Side-chain swaps in a nanobody designed against a Rhizobium DUF6950 family protein

Target, a DUF6950 family protein from an unclassified Rhizobium: MILEEFLEAHHRFRFGGIGGNDCMTFAAAWVKEATGVDVIAHLRGSYSDAVGADIVIQRHGGLIAITDNLLSAHGFQRTRKPCDGDVGIVRIPADLAFGGEAVKEIAAVRWGPLWCGLTPKGGVVRKRMEWVAAWRIAA

Starting nanobody, numbered sequentially rather than by an antibody scheme: QVQLAESGGGLVQPGGSLRLSCSASGGYFLAYDMGWYRQAPGKQRELVASIGGLFSRGTNYADSVKGRFTISRDNVEKRVYLEMNNLKPEDTAVYYCNAHDDDDDYWGQGTQVTVSS

In silico complex, binder last:
Amino acid sequence: MILEEFLEAHHRFRFGGIGGNDCMTFAAAWVKEATGVDVIAHLRGSYSDAVGADIVIQRHGGLIAITDNLLSAHGFQRTRKPCDGDVGIVRIPADLAFGGEAVKEIAAVRWGPLWCGLTPKGGVVRKRMEWVAAWRIAA
Amino acid sequence: QVQLAESGGGLVQPGGSLRLSCSASGGYFLAYDMGWYRQAPGKQRELVASIGGLFSRGTNYADSVKGRFTISRDNVEKRVYLEMNNLKPEDTAVYYCNAHDDDDDYWGQGTQVTVSS
């Protein structure tokens, strides 16, 4: 499946990624479509709300750490030059995704100069997101 | 940077139909919200119809064109269409294609639509 087809598909938000995706499982779903590897298979359905997601993330040392653990276990390496199909951790204003005025980190997929992610308010696509970590997926 | 080119304008009698087409080149077409705007002489440019890009589902229409105009997009061919039916003299204007993201608006050069007996 090519990246644009994946992005155009209907993506329903569901914490835990059963019957839908959250921001982590959305990025992992792309990795699975591009490479055949489901890096988050063991965590799907292990949480079902924001509190559960935060507990899982905190147990693994934060969003960057859990994402690095999941991806590096399957040979996907960090990059300083994200390109199409790469996964990254981006900062978004909370009002775009969660309400409020705080800045939140989410996992997202790179598409040209854009980052594409899935949030409780739906999908987001933005060209001027600050990214703080990225991994080469080689799709 | 996306470049937009409109076509399909012309002279038509009241009650007639036209189909406007907008071609997009350069850039990430799927990411843009697309729209048609129009401007009659001496008036401000106004939104006619819009259609959402990636993750932005749905269409929106000016009240004056609801039920008569239909916007659609072809993401493979990178085109946007405006099907205009039951045209009225007040629809006479230059019609502009617009592509919009968070930061930027891009505009075509416009195509003239004239509805006259």
């Amino acid at each position: 499946m090519i990246l644009e087809e994946f992005l155009e598909a209907h993506h329903r938000f569901r914490f835990g990624g059963i019957g839908g995706n959250d921001c982590m499982t959305f990025a992992a779903a792309w990795v699975k479509e591009a490479t055949g590897v489901d890096v988050i298979a063991h965590l799907r359905g292990s949480y079902s709300d924001a509190v559960g997601a935060d507990i899982v993330i905190q147990r693994h040392g934060g969003l960057i750490a859990i994402t690095d653990n999941l991806l590096s276990a399957h040979g996907f390496q960090r990059t300083r030059k994200p390109c199409d199909g790469d996964v990254g951790i981006v900062r978004i204003p909370a009002d775009l995704a969660f309400g409020g005025e705080a800045v939140k980190e989410i996992a997202a997929v790179r598409w040209g100069p854009l980052w594409c992610g899935l949030t409780p308010k739906g999908g987001v696509v933005r060209k001027r997101m600050e990214w703080v970590a990225a991994w080469r997926i080689a799709a | 940077q996306v470049q937009l080119a409109e076509s399909g304008g012309g002279l038509v009698q009241p009650g007639g139909s036209l189909r406007l087409s907008c071609s997009a080149s350069g850039g990430y077409f799927l990411a843009y919200d697309m729209g048609w705007y129009r401007q009659a002489p001496g008036k401000q440019r106004e939104l006619v119809a819009s259609i959402g890009g990636l993750f932005s589902r749905g269409t929106n229409y000016a009240d004056s064109v609801k039920g008569r105009f239909t916007i659609s997009r072809d993401n493979v061919e990178k085109r946007v269409y405006l099907e205009m039916n039951n045209l009225k003299p007040e629809d006479t204007a230059v019609y502009y294609c617009n592509a919009h993201d968070d930061d930027d608006d891009y505009w075509g050069q416009g195509t003239q639509v004239t509805v006259s007996s």

All structures and binding effects described here were predicted, not measured, and experiments might show otherwise.

Design 1. Under L54I, predicted affinity for the target went down. Binder Leu54, in CDR2, had rested against target Leu7 and Val125, and the isoleucine variant could not be placed reliably on the target. Isoleucine branches closer to the backbone than leucine, which may have fitted poorly in the loop as it then stood. The starting nanobody remained the current lead.

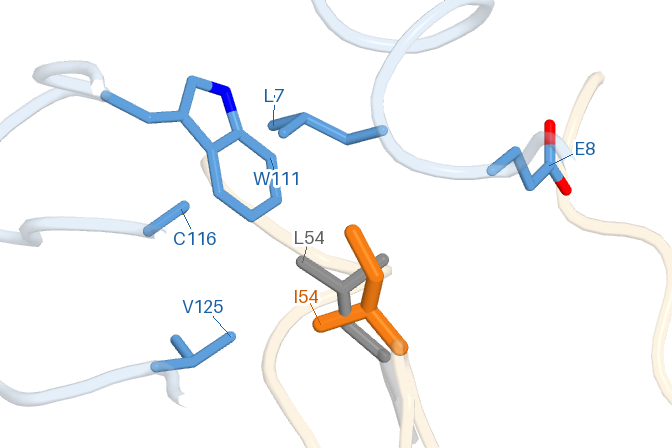
L54I near target Leu7, Glu8, Trp111 and Val125, with the old side chain in gray, the new one in orange and target residues in blue. These views use one predicted model apiece and draw its polar contacts as dashes; the discussion ignores those that don't recur across predictions.

Design 2. Incorporating G58E/H100D was predicted to reduce affinity, and the pair was dropped. Neither binder Gly58 in CDR2 nor His100 in CDR3 had made a consistent target contact, and the variant's binding mode was uncertain, so contacts did not explain the loss. Altered loop conformation or the added negative charge may have contributed.

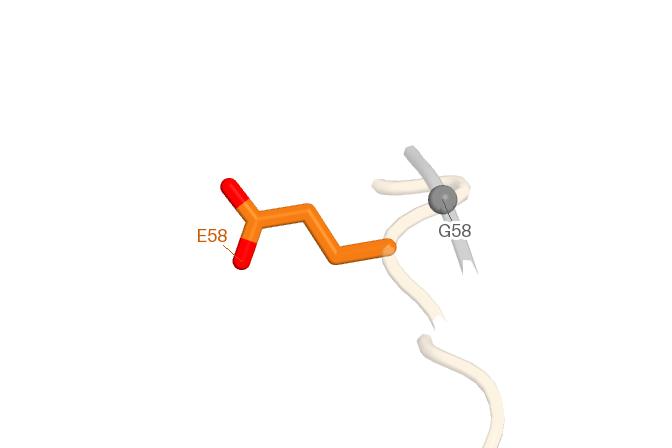
The G58E swap, with no target residue close enough to be drawn.

Design 3. Engineered into the current lead, L30V/Y106F loosened modelled binding and was not kept. Binder Leu30 in CDR1 had lain against target Glu8 and Trp111, whereas Tyr106 in CDR3 had only grazed target Lys127. No dependable complex emerged. The shorter valine may have fallen short of leucine's partners, although the loss of the tyrosine hydroxyl could not be excluded as a cause.

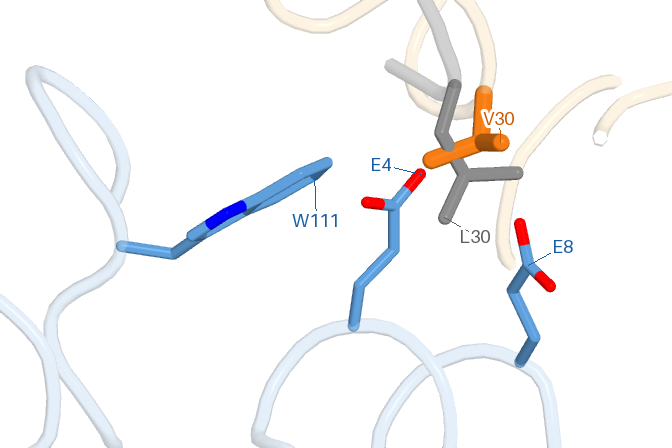
L30V beside target Glu4, Glu8 and Trp111.

Design 4. The F55L variant was predicted to bind the target worse, leaving the current lead unchanged. Binder Phe55 in CDR2 had covered the target strand formed by Gly123, Val124 and Val125. With leucine there, the nanobody had no well-defined position on the target, suggesting that in this sequence the broad aromatic face helped to seat the loop.

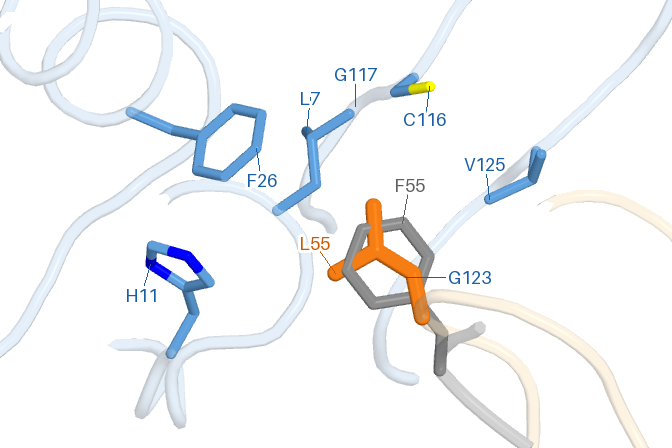
F55L among target His11, Phe26, Cys116, Gly123 and Val125.

Design 5. Computed against the current lead, Y28R/L54N was negative for binding and was discarded. Binder Tyr28 in CDR1 had spanned target Trp111, Gly112, Pro113 and Leu114, while binder Leu54 had met target Leu7 and Val125. The new contacts could not be assigned with confidence. Both swaps offered charged or polar groups to largely nonpolar surfaces, so either could have been responsible.

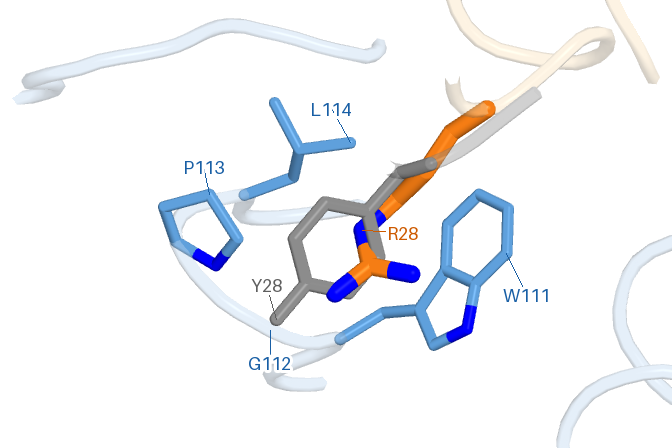
Y28R with target Trp111, Gly112, Pro113 and Leu114, along with Glu4 and Asp84.

Design 6. L54I/F55W seemed to diminish predicted affinity and was not carried forward. Binder Leu54 and Phe55 had together bridged the target's helical Leu7 and its Gly123 to Val125 strand, and the variant gave no trustworthy bound arrangement. The larger indole may have crowded the site, but L54I had already been unfavorable alone in this background, so tryptophan's share was unclear.

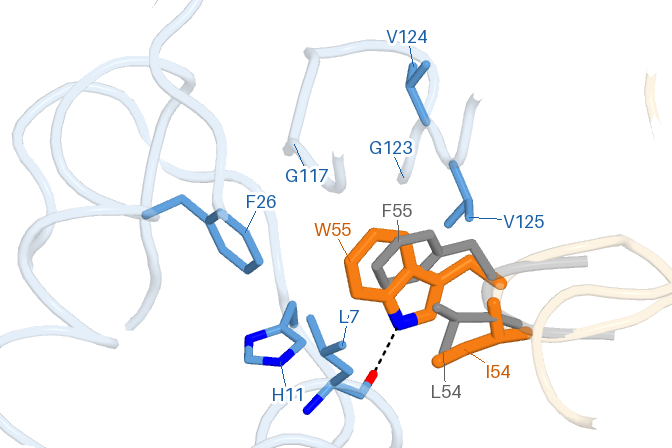
L54I/F55W near target Leu7, His11, Phe26 and Gly123 to Val125.

Design 7. Under D104W, computed affinity fell, and the aspartate was retained. Binder Asp104 in CDR3 had formed a salt bridge with Lys127 in a target loop. A bulky, neutral tryptophan cannot supply that charge pairing, a plausible reason for the decline, although the variant's placement was too uncertain to show what the ring did instead.

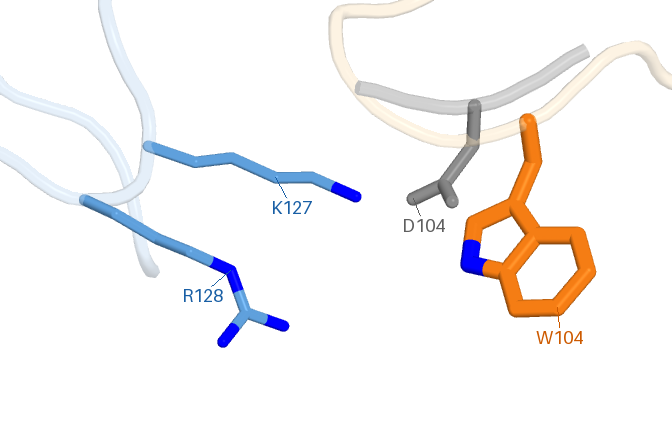
D104W beside target Lys127 and Arg128.

Design 8. Incorporating D103E made little difference to predicted affinity, and the current lead stood. Like the aspartate before it, binder Glu103 in CDR3 lay against target Lys127 and Arg128 and formed a salt bridge with the arginine. Nearby, binder Asp102 lost its salt bridge to target Arg126 but gained a hydrogen bond to the Lys127 backbone. The longer acid appeared to be accommodated through a roughly even exchange.

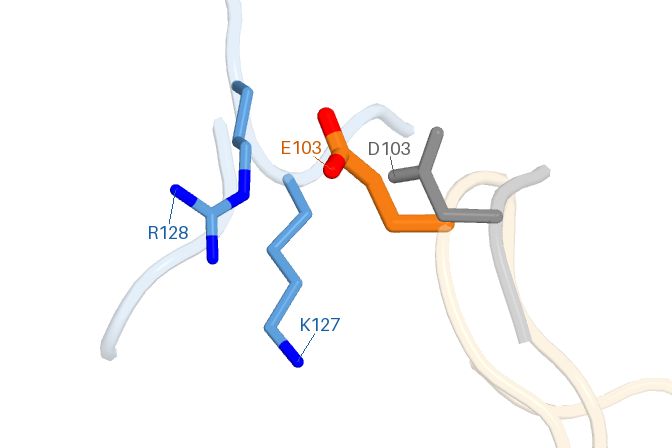
D103E alongside target Lys127 and Arg128.

Design 9. Introduced into the current lead, L30F weakened modelled binding and was set aside. Binder Leu30 had fitted against the target's helical Glu8 and strand residue Trp111, whereas the phenylalanine variant found no convincing position. A rigid ring may have been too large or too flat for that space, despite being hydrophobic like leucine.

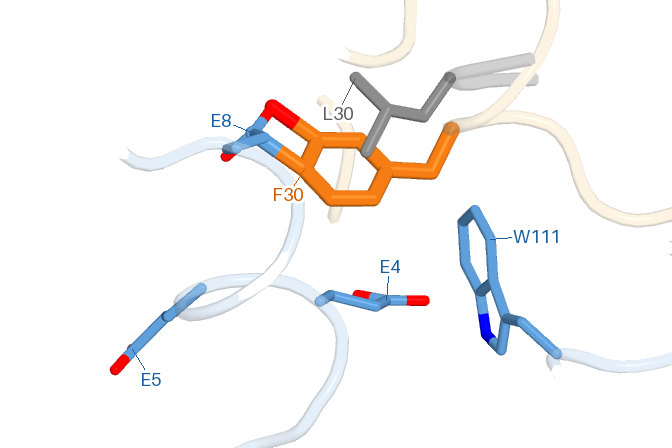
L30F near target Glu4, Glu5, Glu8 and Trp111.

Design 10. The R57S/D101N variant was expected to bind about as well as the current lead and did not replace it. Binder position 57 in CDR2 made no persistent target contact as either arginine or serine. In CDR3, Asn101 gave up the salt bridge from Asp101 to target Lys127 and formed nothing lasting in its place. Binder Asp103 also lost its bridge to target Arg128, while gaining a hydrogen bond to the Lys127 backbone. The charge at position 101 thus appeared dispensable.

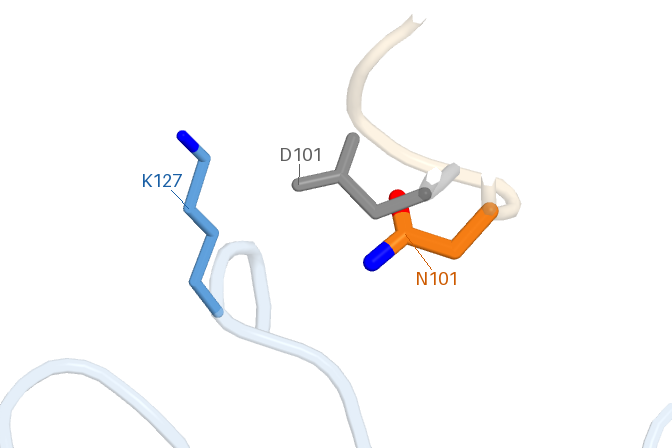
D101N with target Lys127.

Design 11. Compared with the current lead, Y28K/D102E had a negative computed effect on binding and was rejected. Binder Tyr28 had covered target Trp111 through Leu114, and Asp102 in CDR3 had formed a salt bridge with target Arg126. The variant's interface could not be resolved. As in design 5, a flexible cation may have been a poor substitute for the aromatic ring, but neither design changed position 28 alone.

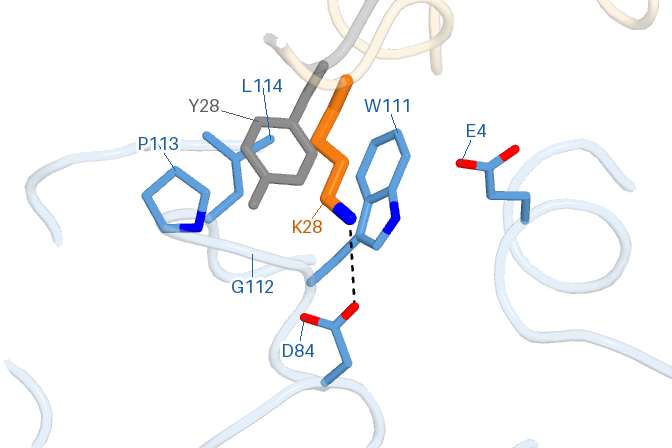
Y28K with target Glu4, Asp84 and Trp111 through Leu114.

Design 12. D101E seemed to leave predicted affinity intact, and the current lead was kept. Binder Glu101 preserved the salt bridge to target Lys127 and also lay against that residue. Binder Asp102 gained a hydrogen bond to the Lys127 backbone, while binder Asp103 lost its bridge to target Arg128. Lengthening an acid again appeared to redistribute polar contacts without net benefit.

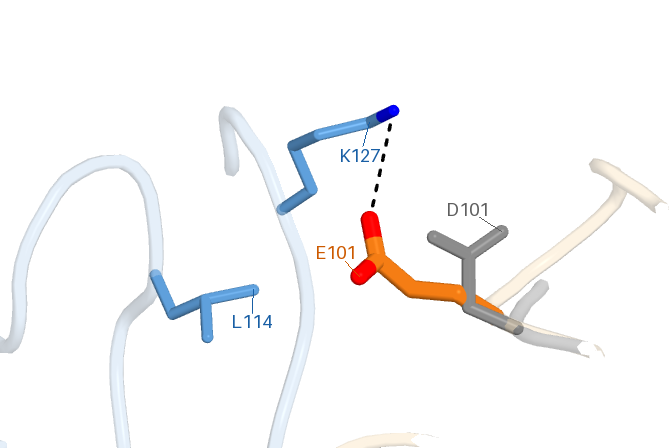
D101E near target Leu114 and Lys127.

Design 13. Under R57S/D101L, predicted affinity went up, and this design became the current lead. Binder Leu101 traded the salt bridge with target Lys127 for a nonpolar contact with target Leu114, and binder Asp102 gained a hydrogen bond to the Lys127 backbone. Binder Ser57 still had no consistent partner on the target. Because design 10 also carried R57S, the comparison pointed to leucine as the source of the gain, probably through burial of hydrophobic surface.

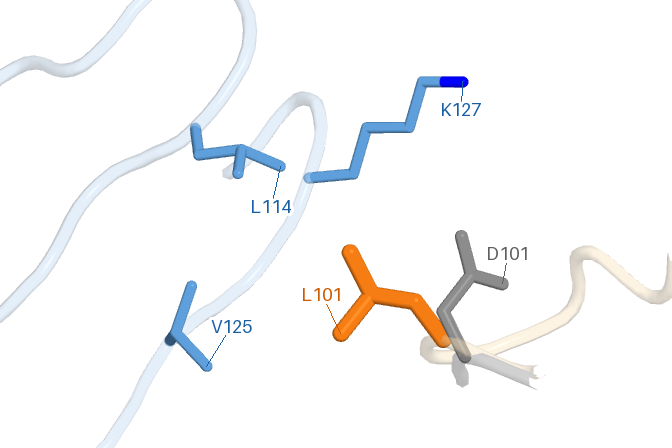
D101L among target Leu114, Val125 and Lys127.

Design 14. Incorporating L54M/F55N was predicted to reduce affinity sharply, and neither swap was kept. Binder Leu54 had touched target Leu7, Trp111 and Val125, but Met54 reached only Val125. Binder Asn55 touched Val125 and hydrogen-bonded to its backbone, yet lost phenylalanine's contacts with target Cys116, Gly123 and Val124. Binder Ala31 also parted from target Trp111. The new hydrogen bond apparently could not repay the nonpolar contact lost across both positions.

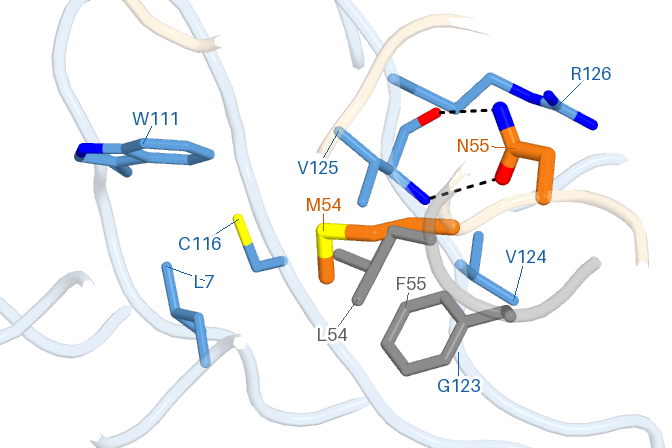
L54M/F55N, with the old binder laid onto the new pose, near target Leu7, Trp111, Cys116 and Gly123 to Arg126.

Design 15. Engineered into the current lead, F55L/D102Q tightened modelled binding, and both swaps were carried forward. Binder Leu55 retained target Cys116, Gly123 and Val125, released Val124, reached His11 and Phe26, and made a backbone-to-backbone hydrogen bond with Gly123. Binder Gln102 lost the salt bridge to target Arg126 but lay against both Arg126 and Lys127, keeping the hydrogen bond to the latter's backbone. Binder Ala31 and Leu101 lost their respective contacts with target Trp111 and Leu114. Since F55L alone had been unfavorable in design 4, its effect may have depended on the altered CDR3, or D102Q may have supplied the gain.

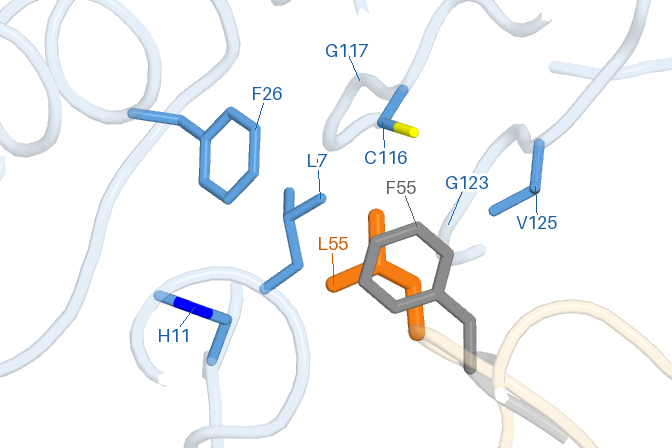
F55L with target Leu7, His11, Phe26, Cys116, Gly123 and Val125.

Design 16. The Q102W variant was predicted to bind far worse, so glutamine stayed. Binder Trp102 remained against target Arg126, reached Leu96 and hydrogen-bonded to the Val125 backbone, but gave up glutamine's contact and backbone hydrogen bond with Lys127. Binder Leu55 also lost touch with target Val125, suggesting that the bulky indole disturbed the seating of CDR2 as well as CDR3.

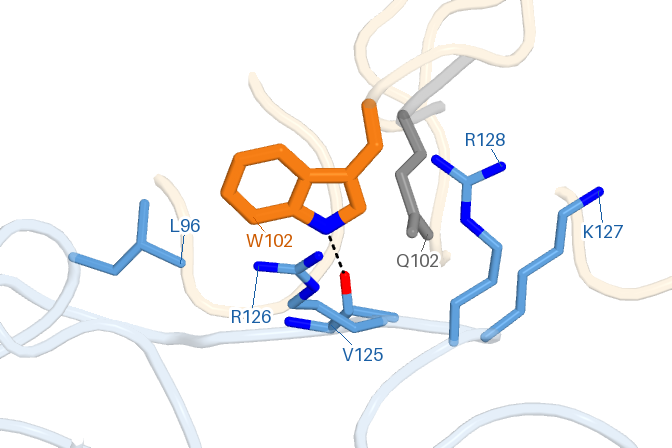
Q102W near target Leu96 and Val125 through Arg128.

Design 17. Computed against the current lead, L54I was positive for binding and was adopted. Binder Ile54 kept leucine's contacts with target Leu7, Trp111 and Val125 and added Glu8, while binder Ala31 returned to target Trp111. The same swap had been unfavorable in design 1. The intervening changes, perhaps especially the smaller neighbor at position 55, may have made room for the β-branched side chain.

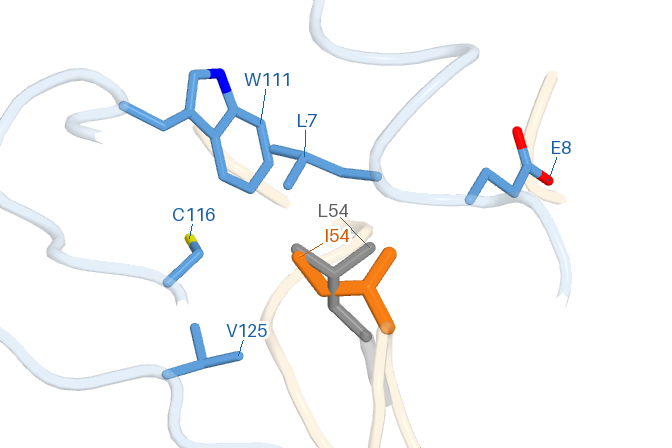
L54I among target Leu7, Glu8, Trp111, Cys116 and Val125.

Design 17, carrying L54I/F55L/R57S/D101L/D102Q, was the best overall, with a confidently modelled interface and far better predicted binding than the starting nanobody.

Final sequence: QVQLAESGGGLVQPGGSLRLSCSASGGYFLAYDMGWYRQAPGKQRELVASIGGILSSGTNYADSVKGRFTISRDNVEKRVYLEMNNLKPEDTAVYYCNAHLQDDDYWGQGTQVTVSS

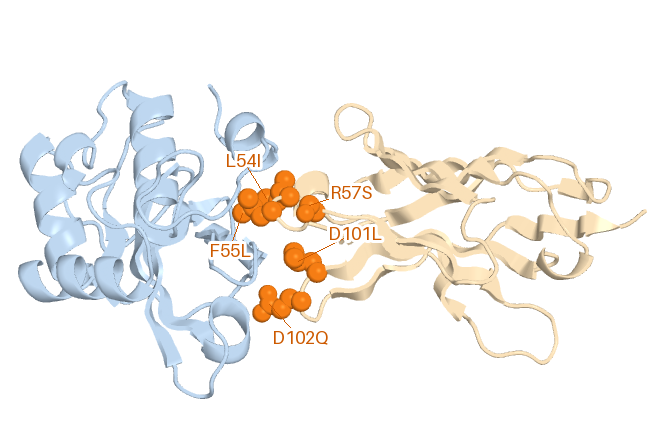
The whole final complex, with the target in pale blue, the binder in pale orange and side chains that differ from the start as orange spheres.

The predictions favored a largely hydrophobic interface with a polar edge. In CDR1, they favored keeping aromatic Tyr28 over target Trp111 to Leu114, aliphatic Leu30 against target Glu4, Glu8 and Trp111, and small Ala31 beside that same tryptophan. In CDR2, the best combination used branched aliphatic residues, with Ile54 between target Leu7, Glu8, Trp111 and Val125, and Leu55 reaching target His11, Phe26 and Cys116. Each was unfavorable alone in the starting sequence, so these preferences depended on context. Framework Asn75 hydrogen-bonded to target Glu8 but, like Ala31, was never varied.

In CDR3, the predictions favored nonpolar leucine at 101, which finally lay against target Val125, and a moderately sized polar residue at 102 that bonded to the target Lys127 backbone. Acids at binder positions 103 and 104 paired with target Arg128 and Lys127, respectively, and lengthening the acids at 101 or 103 brought no predicted gain. Swaps to avoid were phenylalanine at binder position 30 and tryptophan at 102 or 104. On the weaker evidence of paired swaps, the predictions also disfavored cations at 28, valine at 30, asparagine or methionine at 54, and asparagine or tryptophan at 55.